Student: The target is a GPP34 family phosphoprotein from Cytophagales. What is its binding site like?

Target: MKLSLAEGLMLIALDDEEGRLLAAAEHSIDHGLLAIVILELSLIKRVSFDNGKIIIKDTTGTGNKVLDSVLKALGGGGDTVSATIKKLAGGFEHIQDDVIELLVQRGILKVESTKLLWIPVSERMDNANYAFEQEIRDTLKAVVQKGKKPTPAIVILMSMIHNCGILEEVFSDRDELIDAVKSAKDIASTDNIDENTKLVLNDLKTHFSAN

Starting minibinder: KKIDEIKGETFKNPYGPLSNVSATRQKDPLILDGVEKEFFNFKGTYIKDGEEKEFEANVILQPEPLFIRVRLKDSHNIKVRKSIRQKVRELVEE

Tutor: It is largely acidic. One target loop carries D15, D16, E17 and E18, while another region offers E168, E169, D173 and D175 alongside R174 and the nonpolar L177 and I178. All structures and outcomes here are computed, with no experimental support.

Student: Call the best design so far the template. Does Q26H/F39I/D49G in the binder help or hurt binding?

Tutor: It is predicted to hurt badly, leaving no reliable pose. Binder F39 originally rests against target R174 and L177, whereas Q26 only grazes the target and D49 makes no lasting contact. Losing the ring is a plausible but unisolated cause.

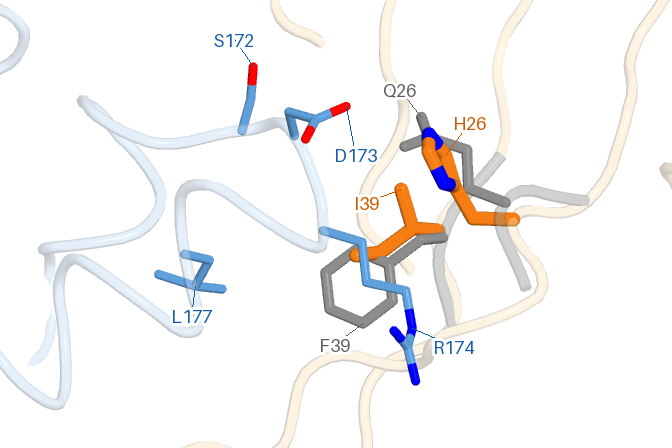
F39I and Q26H are overlaid on the earlier pose near target R174 and L177, with old side chains gray, new ones orange and target residues blue. These views use one predicted model apiece and draw its polar contacts as dashes; the description keeps to bonds found in a majority of the models.

Student: Is K37E/F67Y/R85M expected to increase affinity?

Tutor: No, a large decrease is expected, with no dependable pose. In the template, K37 pairs with target E168, F67 touches A24, and R85 pairs with D15, E17 and E18. Reversing one positive charge and removing another probably suits this acidic surface poorly.

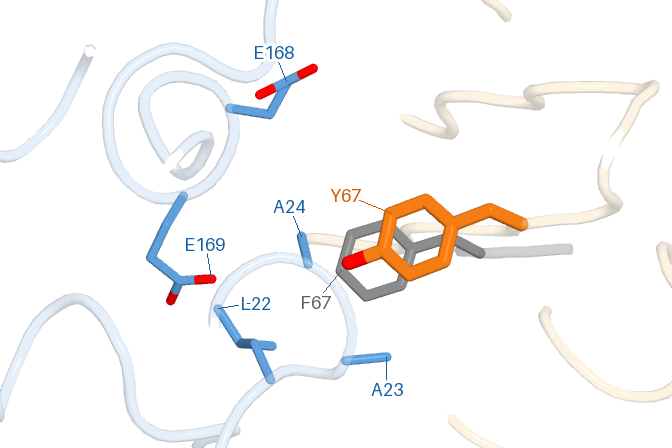
F67Y is shown near target A24, E168 and E169.

Student: Does D28P/F67W/K79G bring stronger binding?

Tutor: No, predicted binding roughly matches the template, which stays. Proline keeps the backbone hydrogen bond to target R174, tryptophan lies against target E168 instead of A24, and binder position 79 remains out of contact.

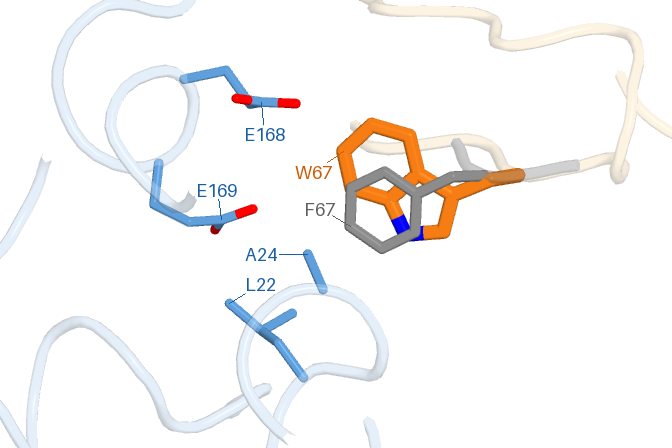
F67W is shown near target A24 and E168.

Student: Does N41K/H76Q/K82R bind more tightly?

Tutor: Yes, more tightly in the prediction, so it becomes the template. Binder position 41 now just reaches target D173, Q76 touches target Y130 more lightly than histidine, and R82 retains lysine's contacts with target E17. Positive charge near D173 may help, but these contacts don't clearly explain the gain.

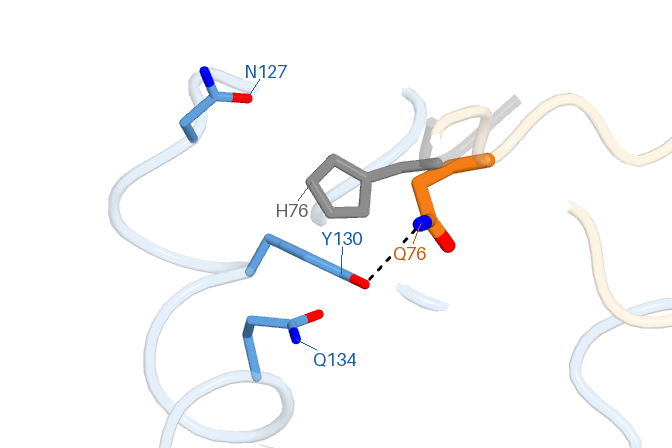
H76Q is shown near target N127, Y130 and Q134.

Student: How does F67R affect binding strength?

Tutor: Predicted strength increases, and R67 joins the template. At this strand position, phenylalanine touches target A23 in the previous template, while arginine reaches both A23 and A24. The gain belongs to this substitution, perhaps through added packing or a charge that complements the site.

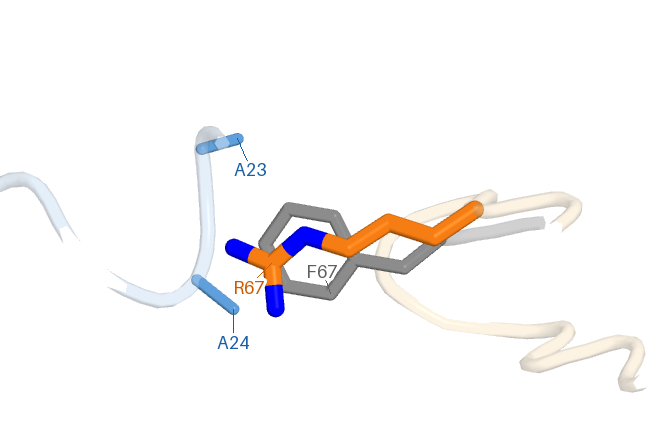
F67R is shown beside target A23 and A24.

Student: Does D28V/I78V/R81I help or hurt?

Tutor: It hurts predicted binding greatly. V28 preserves the backbone bond to target R174. In the binder's helix, however, V78 loses packing against target E123, and I81 loses salt bridges to target D16 and E17. The missing charge is a likely contributor.

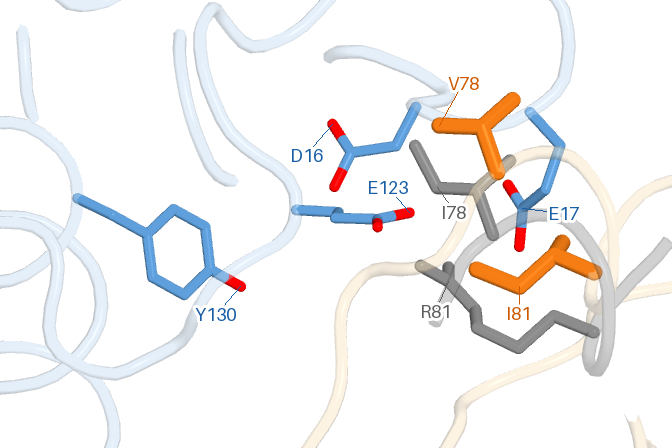
I78V and R81I are shown near target D16, E17 and E123.

Student: Should D49Q/N58S/I78M raise affinity?

Tutor: No, a decrease is expected. Shortening binder strand residue 58 moves its hydrogen bond from target S172 to D173, and residue 78 trades target E123 for E17. Position 49 stays out of contact. Either rearrangement could be responsible.

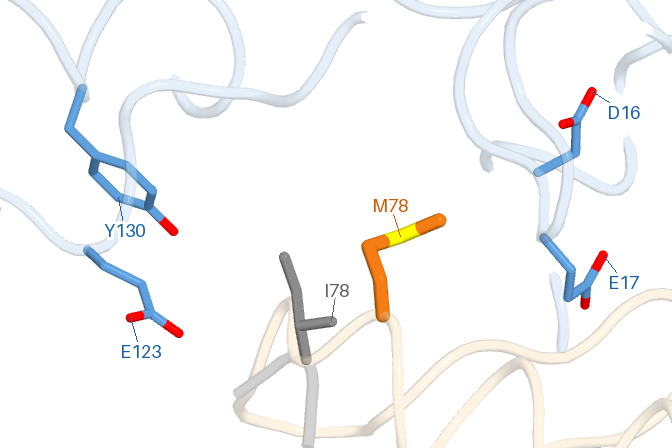
I78M is shown near target E17 and E123.

Student: Does K27A/L32H/R81Y strengthen binding?

Tutor: No, modelled binding weakens sharply. A27 loses the salt bridge to target D175, Y81 loses those to D16 and E17, and H32 sets a more polar group against target L177. All three still touch the target, suggesting that packing alone cannot replace matched chemistry.

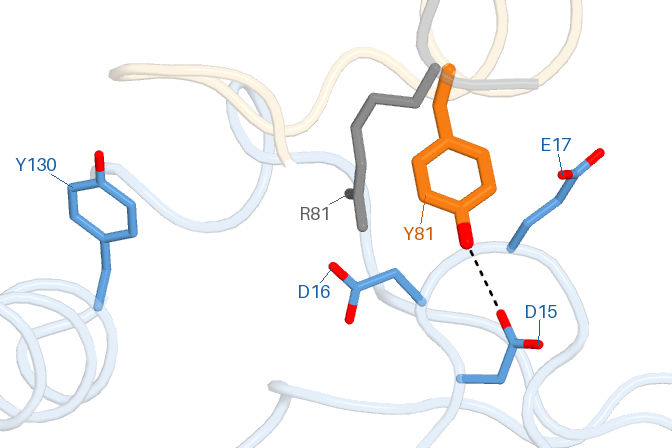
R81Y is shown near target D16 and E17.

Student: Does N77D bind more tightly than the template?

Tutor: No, it is predicted to bind about as tightly and isn't kept. Neither side chain at this binder loop position steadily contacts the target, which may explain the tolerance.

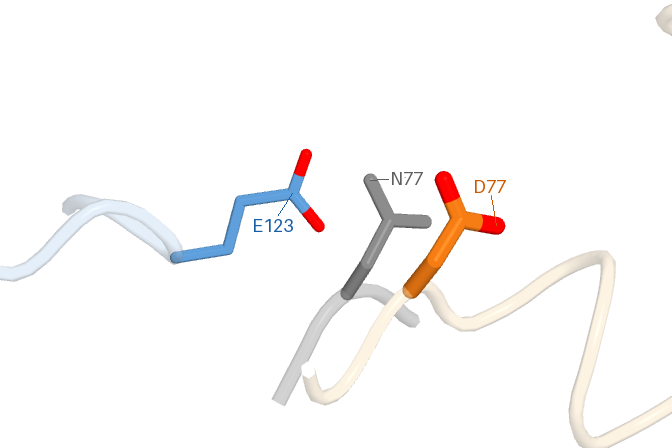
N77D is shown with target E123.

Student: What is the impact of F39D/D49E/I60H?

Tutor: Computed binding strength falls steeply, and no credible pose emerges. The template's F39 covers target R174 and L177, and its I60 meets E168 and S172, while D49 has no steady partner. Making both strand residues polar probably disrupts that packing.

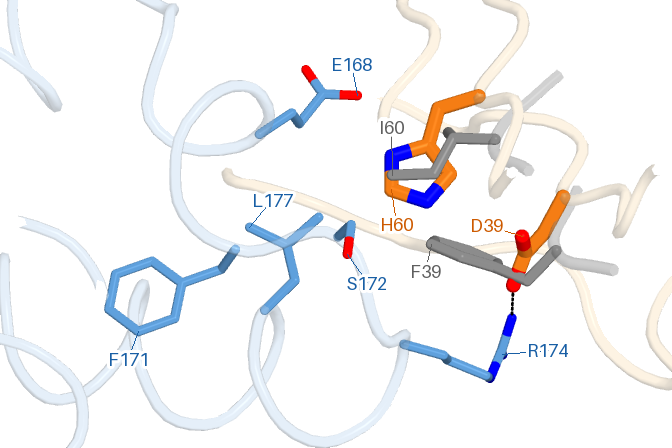
I60H and F39D are shown near target E168, S172, R174 and L177.

Student: Is D28Y/F39I/Q76N helpful or harmful?

Tutor: Very harmful, by prediction, with no trustworthy placement. In the template, D28's backbone bonds to target R174, F39 lies against R174 and L177, and Q76 meets Y130. F39I recurs in a design without a clear pose, which implicates it without isolating it.

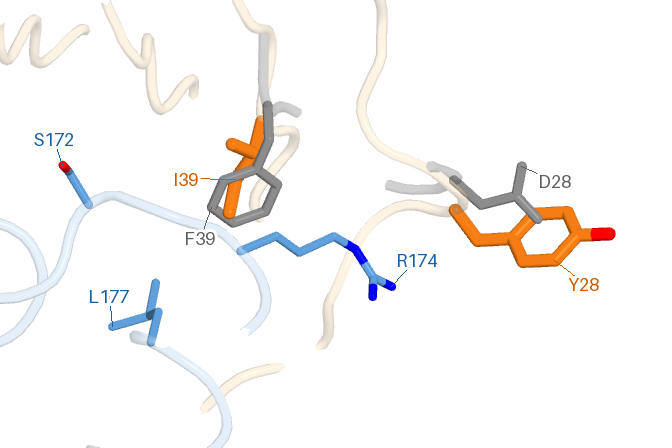
F39I and D28Y are shown near target R174 and L177.

Student: Is higher affinity expected from N58S/L66E/S75L?

Tutor: No, lower affinity is expected. S58 again bonds to target D173 instead of S172. Of the two previously unengaged binder loop positions, 66 stays free and 75 brushes target M125. The pose shifts, and binder R81 swaps target D16 for D15. Both N58S designs fare worse, hinting that asparagine fits better.

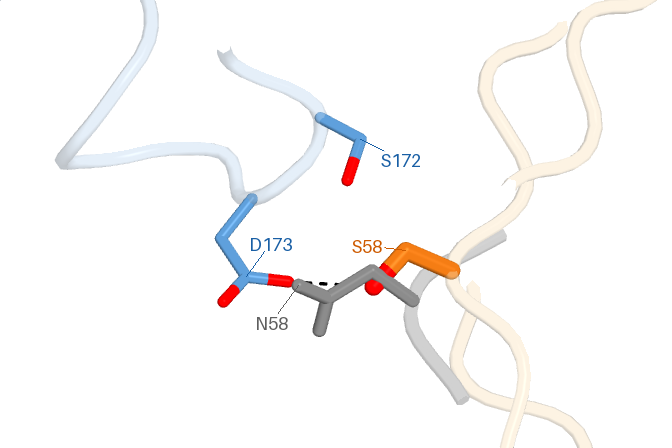
N58S is shown beside target S172 and D173.

Student: Does the reversion R82K give stronger binding?

Tutor: No, predicted binding matches the template, so R82 stays. Both residues lie against target E17 and hydrogen-bond to its backbone. This suggests the earlier gain owes more to N41K or H76Q than to K82R.

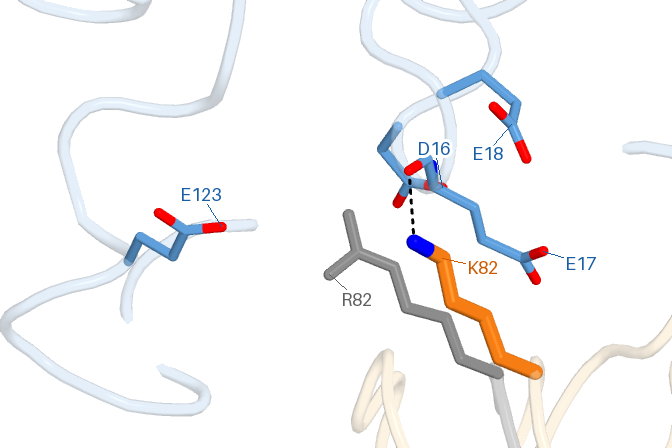
R82K is shown near target D16, E17 and E18.

Student: Does K27R/D74Y/R81N hold the target more tightly?

Tutor: No, far less tightly in the model. R27 keeps lysine's contacts, including the bridge to target D175, and position 74 remains unengaged. N81 still touches target E17 but loses both salt bridges, and the binder shifts. Suspicion again falls on neutralizing position 81.

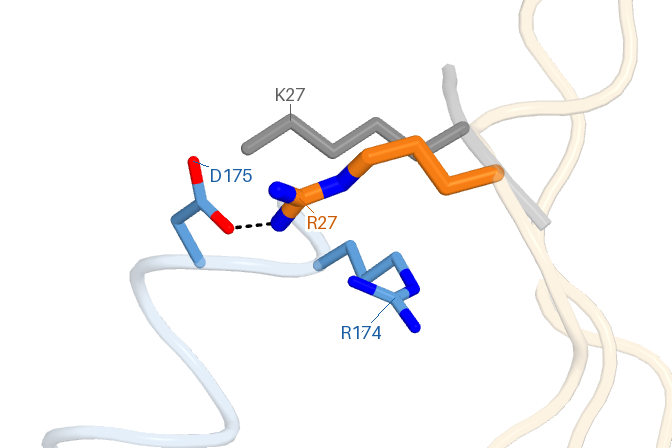
K27R is shown beside target R174 and D175.

Student: What does F39T/S75N/I78L do to binding strength?

Tutor: Predicted strength decreases. T39 hydrogen-bonds to target R174 but gives up L177, L78 moves from target E123 to D16 and E17, and position 75 stays free. Binder K27 also loses its bridge to target D175. The new contacts apparently don't repay the losses.

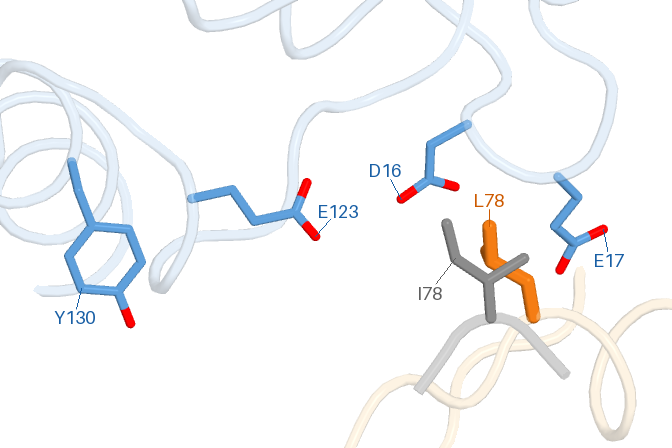
I78L is shown near target D16, E17 and E123.

Student: Does Q26W/K37P/R69N help or hurt?

Tutor: It is predicted to hurt severely, with no reliable pose. The template's Q26 only skims target R174, but its K37 pairs with E168 and its R69 with D15 and E169. Both charges vanish, and proline may also distort the strand, since it lacks a backbone hydrogen-bond donor.

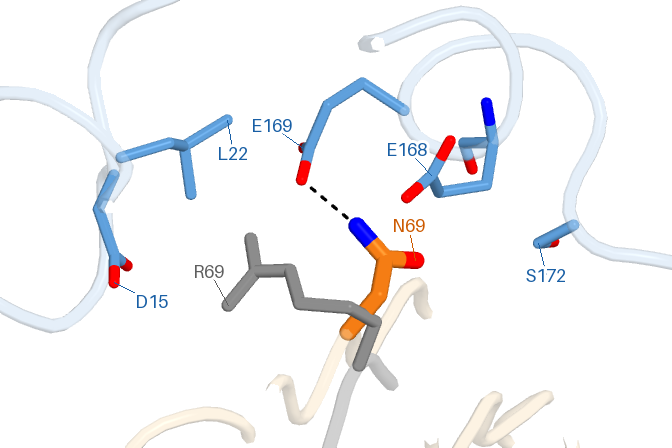
R69N is shown near target D15, E168 and E169.

Student: Is T24V/R81K/R89E expected to increase affinity?

Tutor: Yes, an increase is expected, and this becomes the template. K81 retains the salt bridge to target D16 but loses arginine's contacts with E17. Binder positions 24 and 89 make no steady contact before or after. The contacts don't explain the gain, though lysine evidently suffices here.

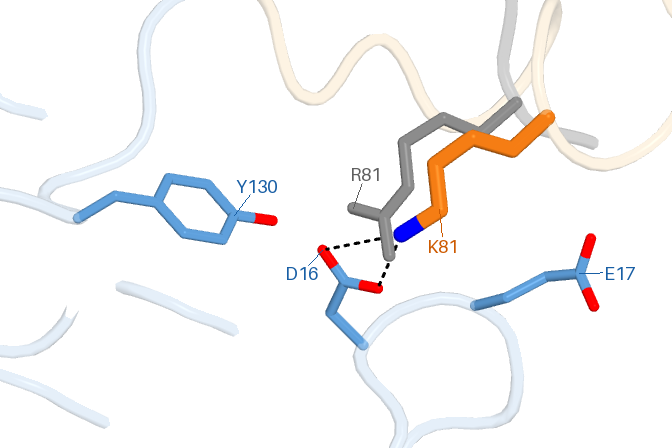
R81K is shown near target D16, E17 and Y130.

Student: Which design is best overall?

Tutor: That one, carrying T24V/N41K/F67R/H76Q/R81K/K82R/R89E. Its predicted binding is far better than the start's, and the interface is modelled with confidence.

Final sequence: KKIDEIKGETFKNPYGPLSNVSAVRQKDPLILDGVEKEFFKFKGTYIKDGEEKEFEANVILQPEPLRIRVRLKDSQNIKVKRSIRQKVEELVEE

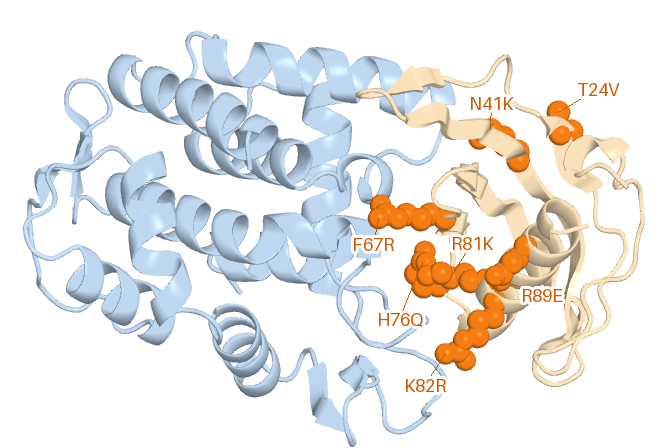
The final complex shows the target in pale blue and the binder in pale orange, with side chains that differ from the start as orange spheres.

Student: What does this target want from a binder?

Tutor: The predictions favor positive side chains facing its acids. In the binder's helix, K81 pairs with target D16, while R82 and R85 engage E17; lysine also serves at 82. Elsewhere, binder K27 pairs with target D175, K37 with E168, K41 with D173, and R69 with D15 and E169. Arginine at 67, against target A23, is the only gain traced to a single substitution.

They also favor keeping the binder's nonpolar strand residues: aromatic F39 against target R174 and L177, L30 against I178, L32 against L177, and I60 against E168 and S172. Binder N58 adds a hydrogen bond to S172.

Designs that neutralize 81, remove the charges at 37, 69 or 85, shorten N58, or replace F39 with a smaller residue all have weaker predicted binding. Those changes look best avoided, though each comes bundled with other substitutions.